Scientist: The target is a biopterin-dependent aromatic amino acid hydroxylase family profile domain-containing protein from Lewinellaceae.

Target sequence: MFLKQEYNRYSPQDHETWSILFRRQRDTVVKSASAAYQDGYNKLAIDPDKIVQVETFNEVLRSYCGWTIRGVSGLVPNKEFFDMLINRQFPVTVFIRKREELDYAKQPDIFHDVIGHVPMLLNEVFVSFIVDFSRISRRYLHHPKAVDYLSRLYWFTLEMGLITEENKIKPYGGAIITSKDEINNIRSDISKKHQFDIWKLINTPIKLMIQTEYFIIQNYNQLFNSLKDLERILQEEFTPSPAV

Starting minibinder: MDVDEIKGLSMQEIMALRSFFLSEFKNLDPEDSEKLKKELIEKMKELKENGASTKDIEDLLDEMFKKIQEAKK

Co-folded model of the target and the binder:
Amino acid sequence: MFLKQEYNRYSPQDHETWSILFRRQRDTVVKSASAAYQDGYNKLAIDPDKIVQVETFNEVLRSYCGWTIRGVSGLVPNKEFFDMLINRQFPVTVFIRKREELDYAKQPDIFHDVIGHVPMLLNEVFVSFIVDFSRISRRYLHHPKAVDYLSRLYWFTLEMGLITEENKIKPYGGAIITSKDEINNIRSDISKKHQFDIWKLINTPIKLMIQTEYFIIQNYNQLFNSLKDLERILQEEFTPSPAV
Amino acid sequence: MDVDEIKGLSMQEIMALRSFFLSEFKNLDPEDSEKLKKELIEKMKELKENGASTKDIEDLLDEMFKKIQEAKK
């Protein structure tokens, strides 16, 4: 599960791929992203020419917000994933996509995990949501239907979340921010934009295609405040697992 | 195609499956693509119903990747 980044094993082509992705995203997305994302992005000053080095980057990240990133070798099981978030550790893959996968990686890579998610970790209200959501989620992982609700909340916020700022809709979700096609899709009249509603959200299926539905918050406190309703829903429908 | 056919997928598993669908089935004959997508979903459903680990999900995606590459020849 955990994997130490062997930084000296990145090829020059690996760093060039990072640089192309970084500059492409900077030129097309960053100014249109949420203010919270832009603030974290600017403060972190991630090097556009070299893949982030986990150990030295963690010195900077920890000083700003008390978080660290931690390398993983593949998919993190749900229990371990939420335990990491509770401890302010964000799991990141340590590989970069191949050059032929530049537009479409077969799975999230270090570019997606770091550039998509880490800037938002500098926002304290958003972090409060992540940590408390994870504490609630840890109690229900043996219930497949509860896992469906939890995965939808994660998906429609951390990956595909939108916020209204100055009467404009802006992404804070990491999958939108790191994908040209997803950022273009939020402006489409075809996709449905709902006002955030925890009840509708946990009953909205995730589709295996470019996103067709989004949930818009007015501020990040709305996410945090929804967690009491989430916990009530879970408690009424499921019993917590007796052991994990 | 909806992930709702498969109950209890973690968001890590959903992310991997969605990324796989968006990236690996392009440039494939539509008939082969539909067949292989159906195979992946049915196998994933069987794995989750049988309590498969996250590693088993990764192994299935690796198997399907090989099948897709062979079909593109």

Colleague: All structures here are computed, and the effects on binding are predicted from them, not measured.

Scientist: What happens when the binder changes D to Q at position 4 and S to Q at position 23?

Colleague: D4 forms a salt bridge with target R152 and rests on P205, while S23 grazes target Y104, A105 and K106. The pair is predicted to be neutral and is not kept. Q4 hydrogen-bonds to target R152 and the D148 backbone, and Q23 lies against target Y104. Binder D2 takes over the salt bridge, perhaps compensating.

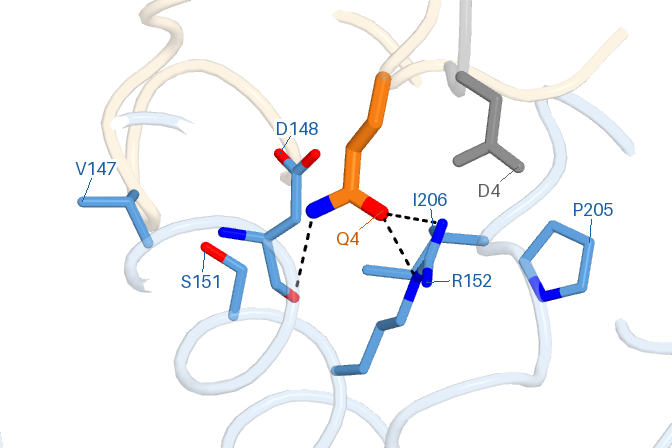
D to Q at position 4, with the old side chain gray, the new one orange and target residues, including D148 and R152, blue. Dashes in these pictures mark polar contacts in a single prediction; a bond that most other predictions lack is treated as absent in the text.

Scientist: What about M to Y at position 1 with M to F at position 15?

Colleague: M1 shares a backbone hydrogen bond with target L208, and M15 sits against target P108, W155 and E159. Predicted binding hardly changes, so the parent sequence stays. Y1 keeps the bond and F15 also reaches target H112 and A175, apparently without net benefit.

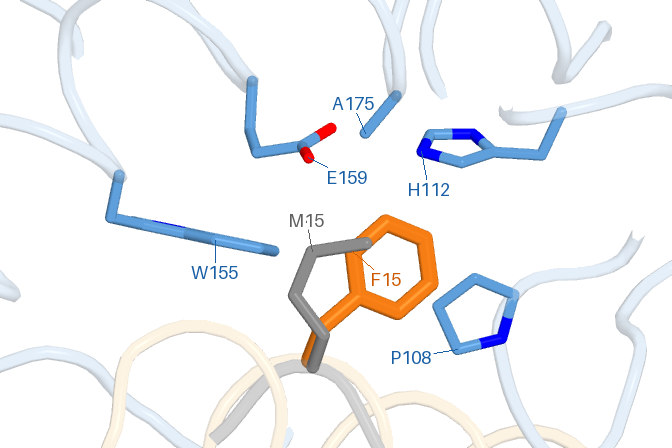
M to F at position 15, among target P108, H112, W155, E159 and A175.

Scientist: And E to I at position 13 with L to V at position 17?

Colleague: Both are in the first helix, where E13 brushes target L75 and L17 leans on target L208. The variant is predicted to bind more weakly and is dropped. The new residues keep those contacts, but binder S10 leaves target N78 and binder Q12 loses its hydrogen bond to the target V76 backbone. The start of the helix may sit less well.

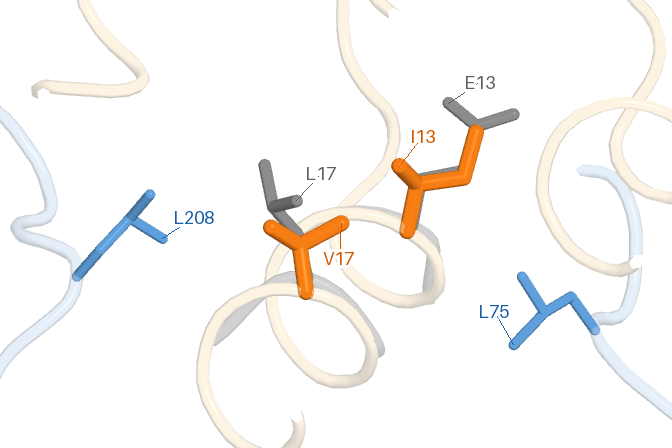
E to I at position 13 and L to V at position 17, with target L75 and L208.

Scientist: How about K to R at position 7 with E to N at position 13?

Colleague: K7, in the opening loop, skims target P144 and D148, as E13 does target L75. This variant comes out far behind in the prediction and is discarded. R7 gains a salt bridge to target D148, N13 settles against target L75, and the backbone hydrogen bond of binder M11 moves from target S151 to N78. These contacts do not explain so large a loss.

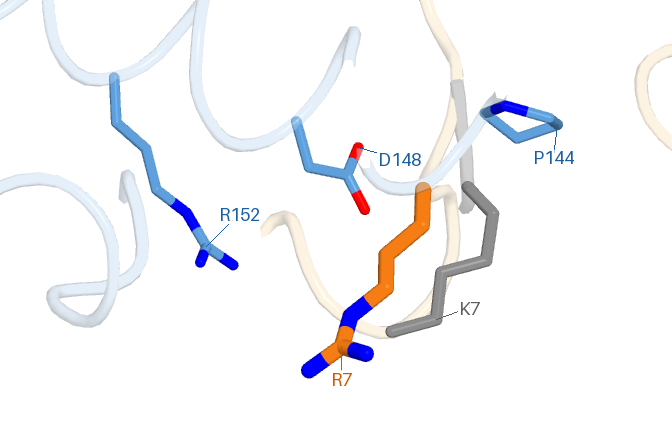
K to R at position 7, near target P144, D148 and R152.

Scientist: What does M to S at position 1 do?

Colleague: M1 has its backbone bond to target L208. The substitution is predicted to be tolerated, with no gain to carry forward. S1 has no lasting contact, and binder V3 loses its backbone bond to target I206, suggesting that this terminal pairing contributes little.

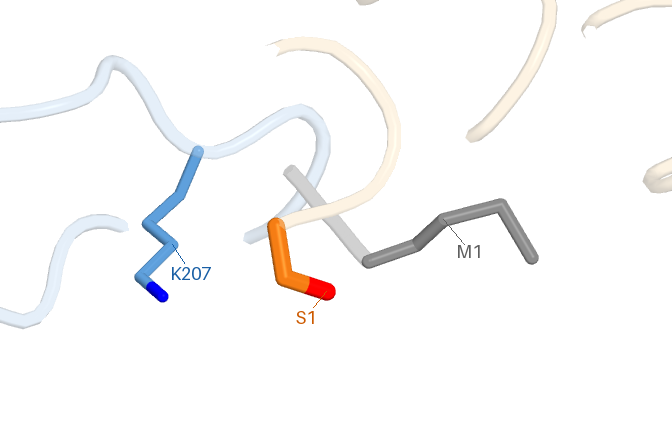
M to S at position 1, with target K207.

Scientist: And M to I at position 1?

Colleague: The same bond to target L208 is at stake. The prediction is level with the parent sequence, which stays. I1 preserves the bond, as a backbone interaction often allows, and the side chain here seems unimportant.

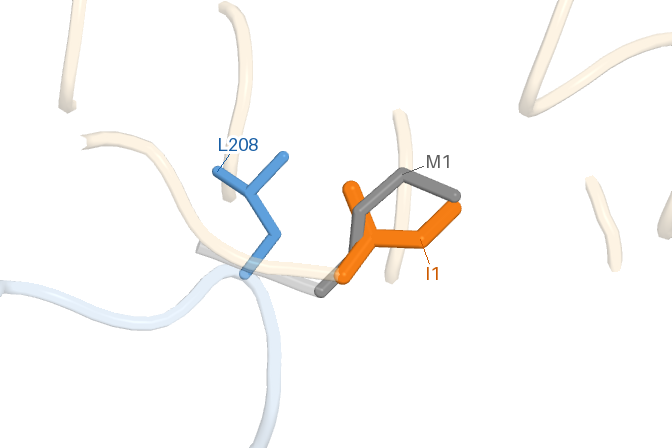
M to I at position 1, beside target L208.

Scientist: What about D to W at position 4 with I to F at position 14?

Colleague: D4 contacts target R152 and P205, and I14, in the first helix, touches target I206. Together the substitutions are predicted to be neutral, and neither is kept. F14 spreads across target W155, I206, K207 and L208, while W4 retains only target P205. Lost salt bridges and a lost backbone bond in the binder's opening loop may offset the extra packing.

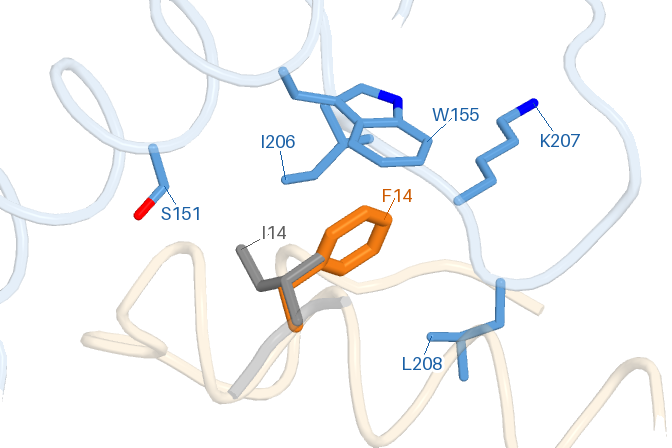
I to F at position 14, with target W155, I206, K207 and L208.

Scientist: What happens with D to A at position 4?

Colleague: D4 offers a negative charge to target R152 and touches P205. Alanine is predicted to be tolerated, but does not replace it. A4 only grazes target P205 and cannot form the salt bridge, so that charge pair looks dispensable.

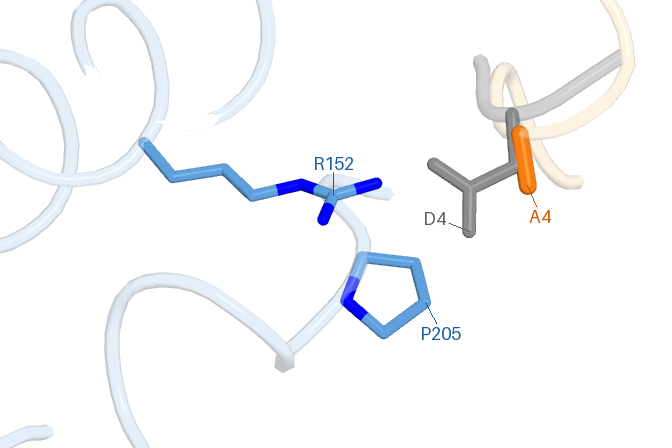
D to A at position 4, with target R152 and P205.

Scientist: And E to Q at position 24?

Colleague: E24, in the first helix, lies against target K106, close to the like-charged target E101. The substitution is predicted to be neutral and is set aside. Q24 keeps the lysine contact without the charge, so any repulsion is probably mild.

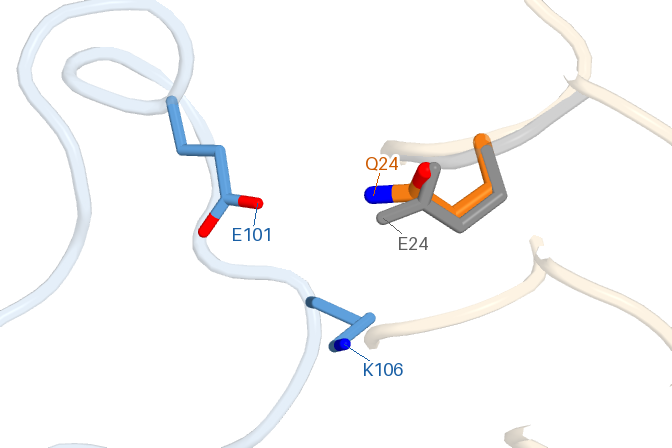
E to Q at position 24, near target E101 and K106.

Scientist: How does D to G at position 2 fare?

Colleague: D2 makes a salt bridge from the opening loop to target K207. Predicted binding is about the same, leaving the parent sequence in place. G2 has only glancing contact with target I206 and K207. The bridge may be worth little because water competes for both charges.

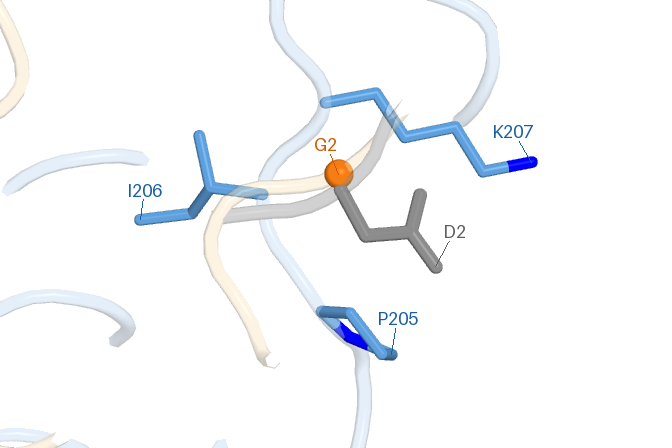
D to G at position 2, with target P205, I206 and K207.

Scientist: What about F to M at position 21?

Colleague: F21, in the first helix, rests on target L208. Methionine is predicted to be tolerated, though it is not adopted. M21 scarcely reaches that leucine, which suggests that the ring's packing is not essential.

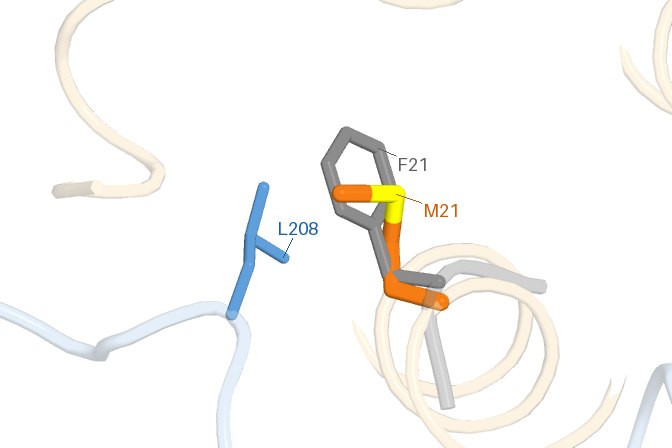
F to M at position 21, beside target L208.

Scientist: And R to Y at position 18 with F to N at position 21?

Colleague: R18 lies against target W155 and L208, forms a salt bridge with E182 and hydrogen-bonds to the M209 backbone. Binder F21, a helical turn away, touches target L208. The variant is predicted to bind more tightly and becomes the parent sequence. Y18 fits among target W155, M160, L208 and M209 and hydrogen-bonds to E182, while binder N21 bonds to the target L208 backbone. Tyrosine plausibly suits this patch by giving the nonpolar residues a ring and the acid a hydroxyl, but the two substitutions' effects are not separated.

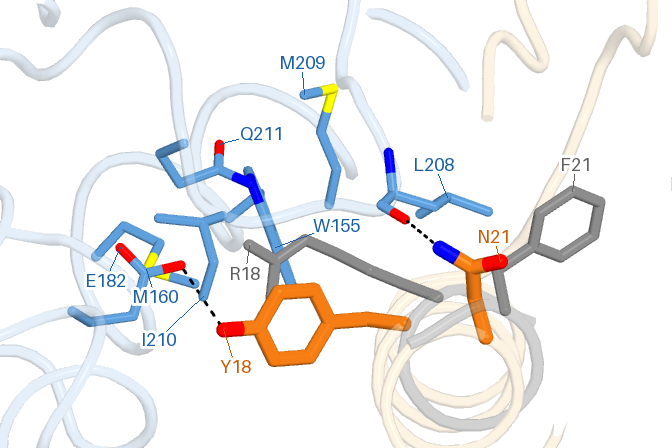
R to Y at position 18 and F to N at position 21, with target W155, M160, E182, L208 and M209.

Scientist: From there, what about N to F at position 21 with L to V at position 22?

Colleague: N21 has that bond to target L208, and L22 touches target Y104, M209 and I210. The pair is predicted to be neutral, so N21 and L22 stay. F21 again rests on target L208, and V22 keeps target M209 and I210. This hints that binder Y18 matters more than N21, although the accompanying valine clouds the comparison.

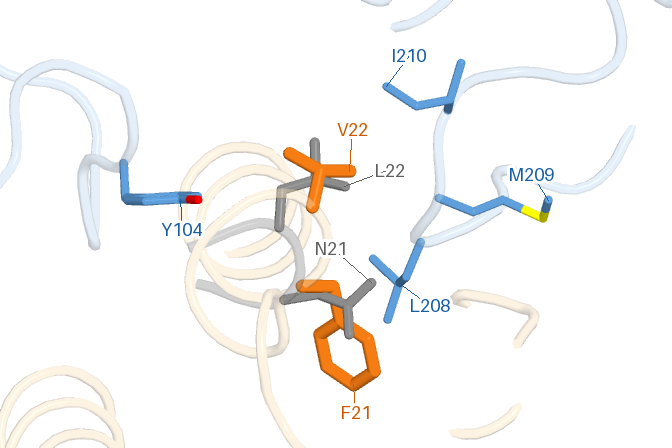
N to F at position 21 and L to V at position 22, with target Y104, L208, M209 and I210.

Scientist: What does M to P at position 11 do?

Colleague: M11 begins the first helix, against target F81, F82, S151 and Y154. Proline is predicted to be beneficial and joins the parent sequence. P11 touches the same residues, and binder S10 regains contact with target N78. Proline often suits a helix's first turn, where its missing amide hydrogen costs little, so it may steady the backbone while presenting a compact ring to the aromatic cluster.

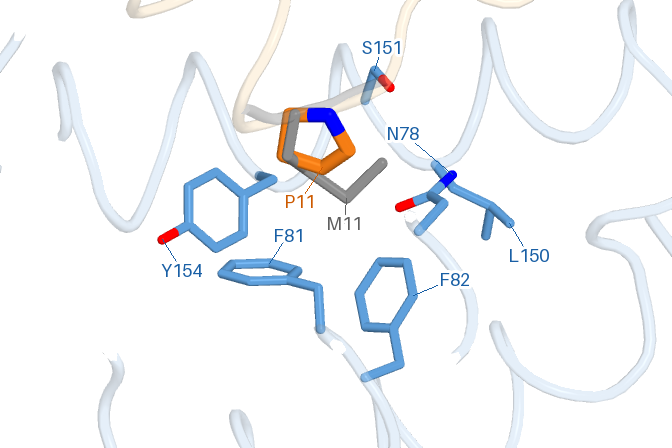
M to P at position 11, among target N78, F81, F82, S151 and Y154.

Scientist: How about L to F at position 22 with I to K at position 57?

Colleague: L22 meets target Y104, M209 and I210, and I57, in the third helix, now rests on target L75. The pair is predicted to be deleterious and is dropped. F22 keeps the same partners, but K57 hardly reaches target L75, and binder Y18, F20 and S23 each lose some contact. The larger ring may displace its neighbours, or lysine may be a poor partner for leucine.

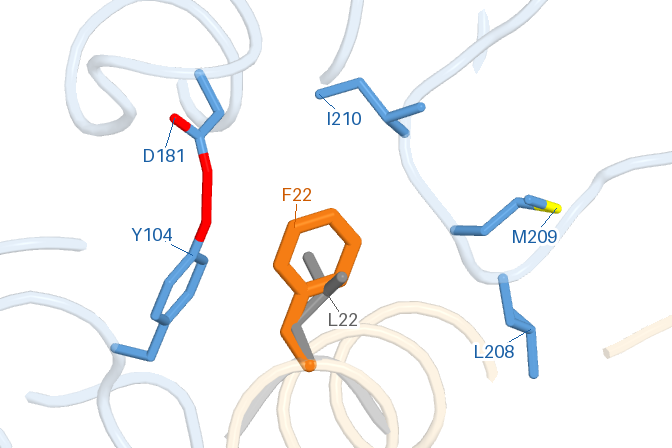
L to F at position 22, with target Y104, M209 and I210.

Scientist: And E to V at position 24?

Colleague: E24 still touches target K106 near E101. Valine comes out level in the prediction and is not kept. V24 holds the lysine contact, and binder K26 gains a salt bridge to target D103. As with glutamine, removing the charge seems to achieve little.

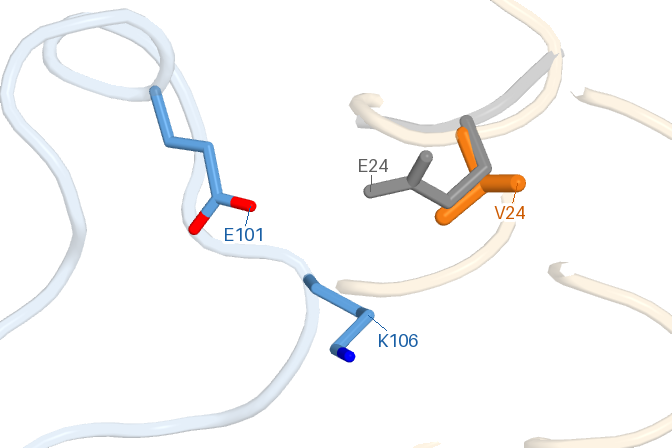
E to V at position 24, near target E101 and K106.

Scientist: What about D to Q at position 4 on its own?

Colleague: In this parent sequence, D4 simply rests on target P205. The substitution is predicted to be neutral, and D4 stays. Q4 makes the same contact, consistent with a permissive position.

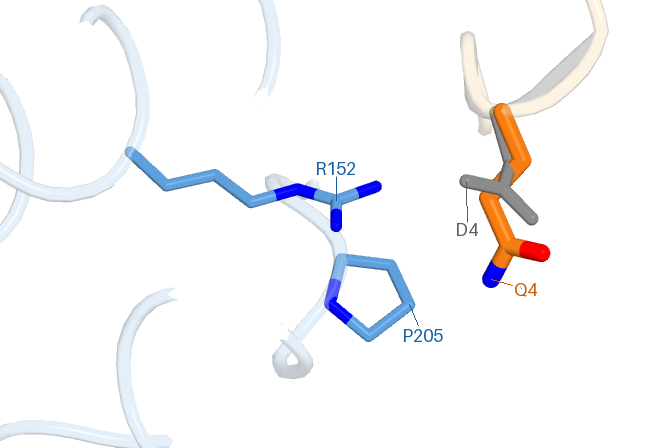
D to Q at position 4, with target R152 and P205.

Scientist: And P to Y at position 11 with E to F at position 13?

Colleague: P11 sits against target F81, F82, S151 and Y154, and E13 now lies on target L75. The variant is predicted to bind far more weakly and is rejected. Y11 loses target F82, reaches W155 and hydrogen-bonds to E159, while F13 stays on target L75. Binder Q12 and M15 lose packing with target V76 and A175, respectively. Tyrosine may be too bulky and lacks proline's restraint, but the phenylalanine could also contribute.

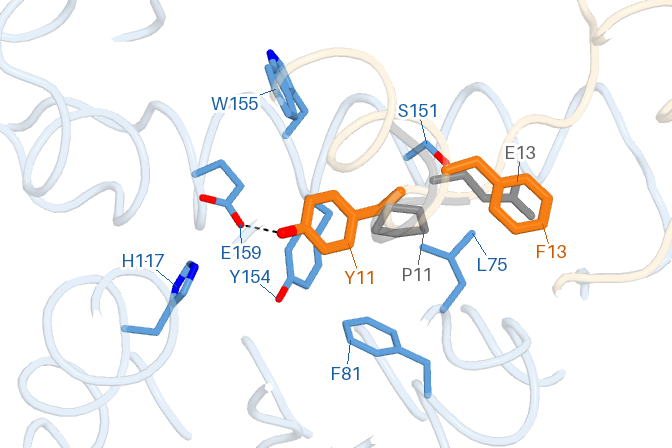
P to Y at position 11 and E to F at position 13, with target L75, F81, Y154, W155 and E159.

Scientist: Which design is best overall?

Colleague: It combines M to P at position 11, R to Y at position 18 and F to N at position 21. It comes out far ahead of the start in the prediction, with a confidently modelled interface.

Final sequence: MDVDEIKGLSPQEIMALYSFNLSEFKNLDPEDSEKLKKELIEKMKELKENGASTKDIEDLLDEMFKKIQEAKK

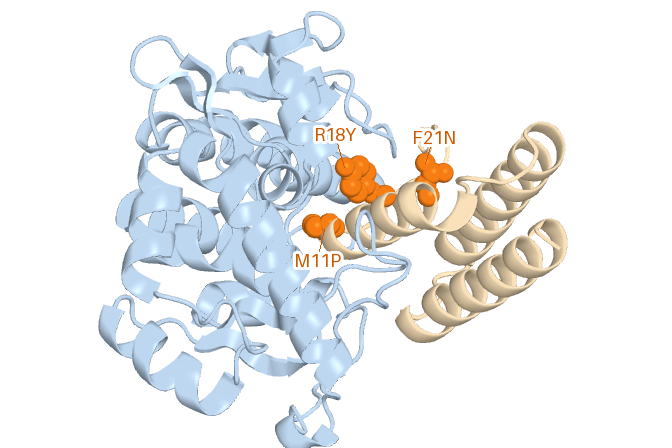
The final complex, with the target pale blue, the binder pale orange and side chains that differ from the start as orange spheres.

Scientist: So what does this target want from a binder?

Colleague: The predictions favor an interface carried mainly by the first helix. At position 11 they favor proline, against target F81, F82 and Y154. They also favor tyrosine at position 18, packed beside target W155 and M160 and bonded to E182, together with asparagine at position 21 for the target L208 backbone, although phenylalanine there also appears acceptable.

Around these, the best model keeps nonpolar side chains at positions 14, 15, 17 and 22, covering target W155 and the loop from I206 to I210. Binder Q12 bonds to the target V76 backbone, and binder T54, I57 and E58 gather around target L75.

The predictions show no gain from the substitutions tried at positions 1, 2, 4 and 24, and extra contacts alone do not ensure an advantage. They disfavor a ring at position 22 combined with lysine at 57. They also disfavor every variant that replaces binder E13, whether alongside arginine at 7, tyrosine at 11 or valine at 17. None of those substitutions is tested alone, so the cautious reading is to keep E13 and avoid those combinations.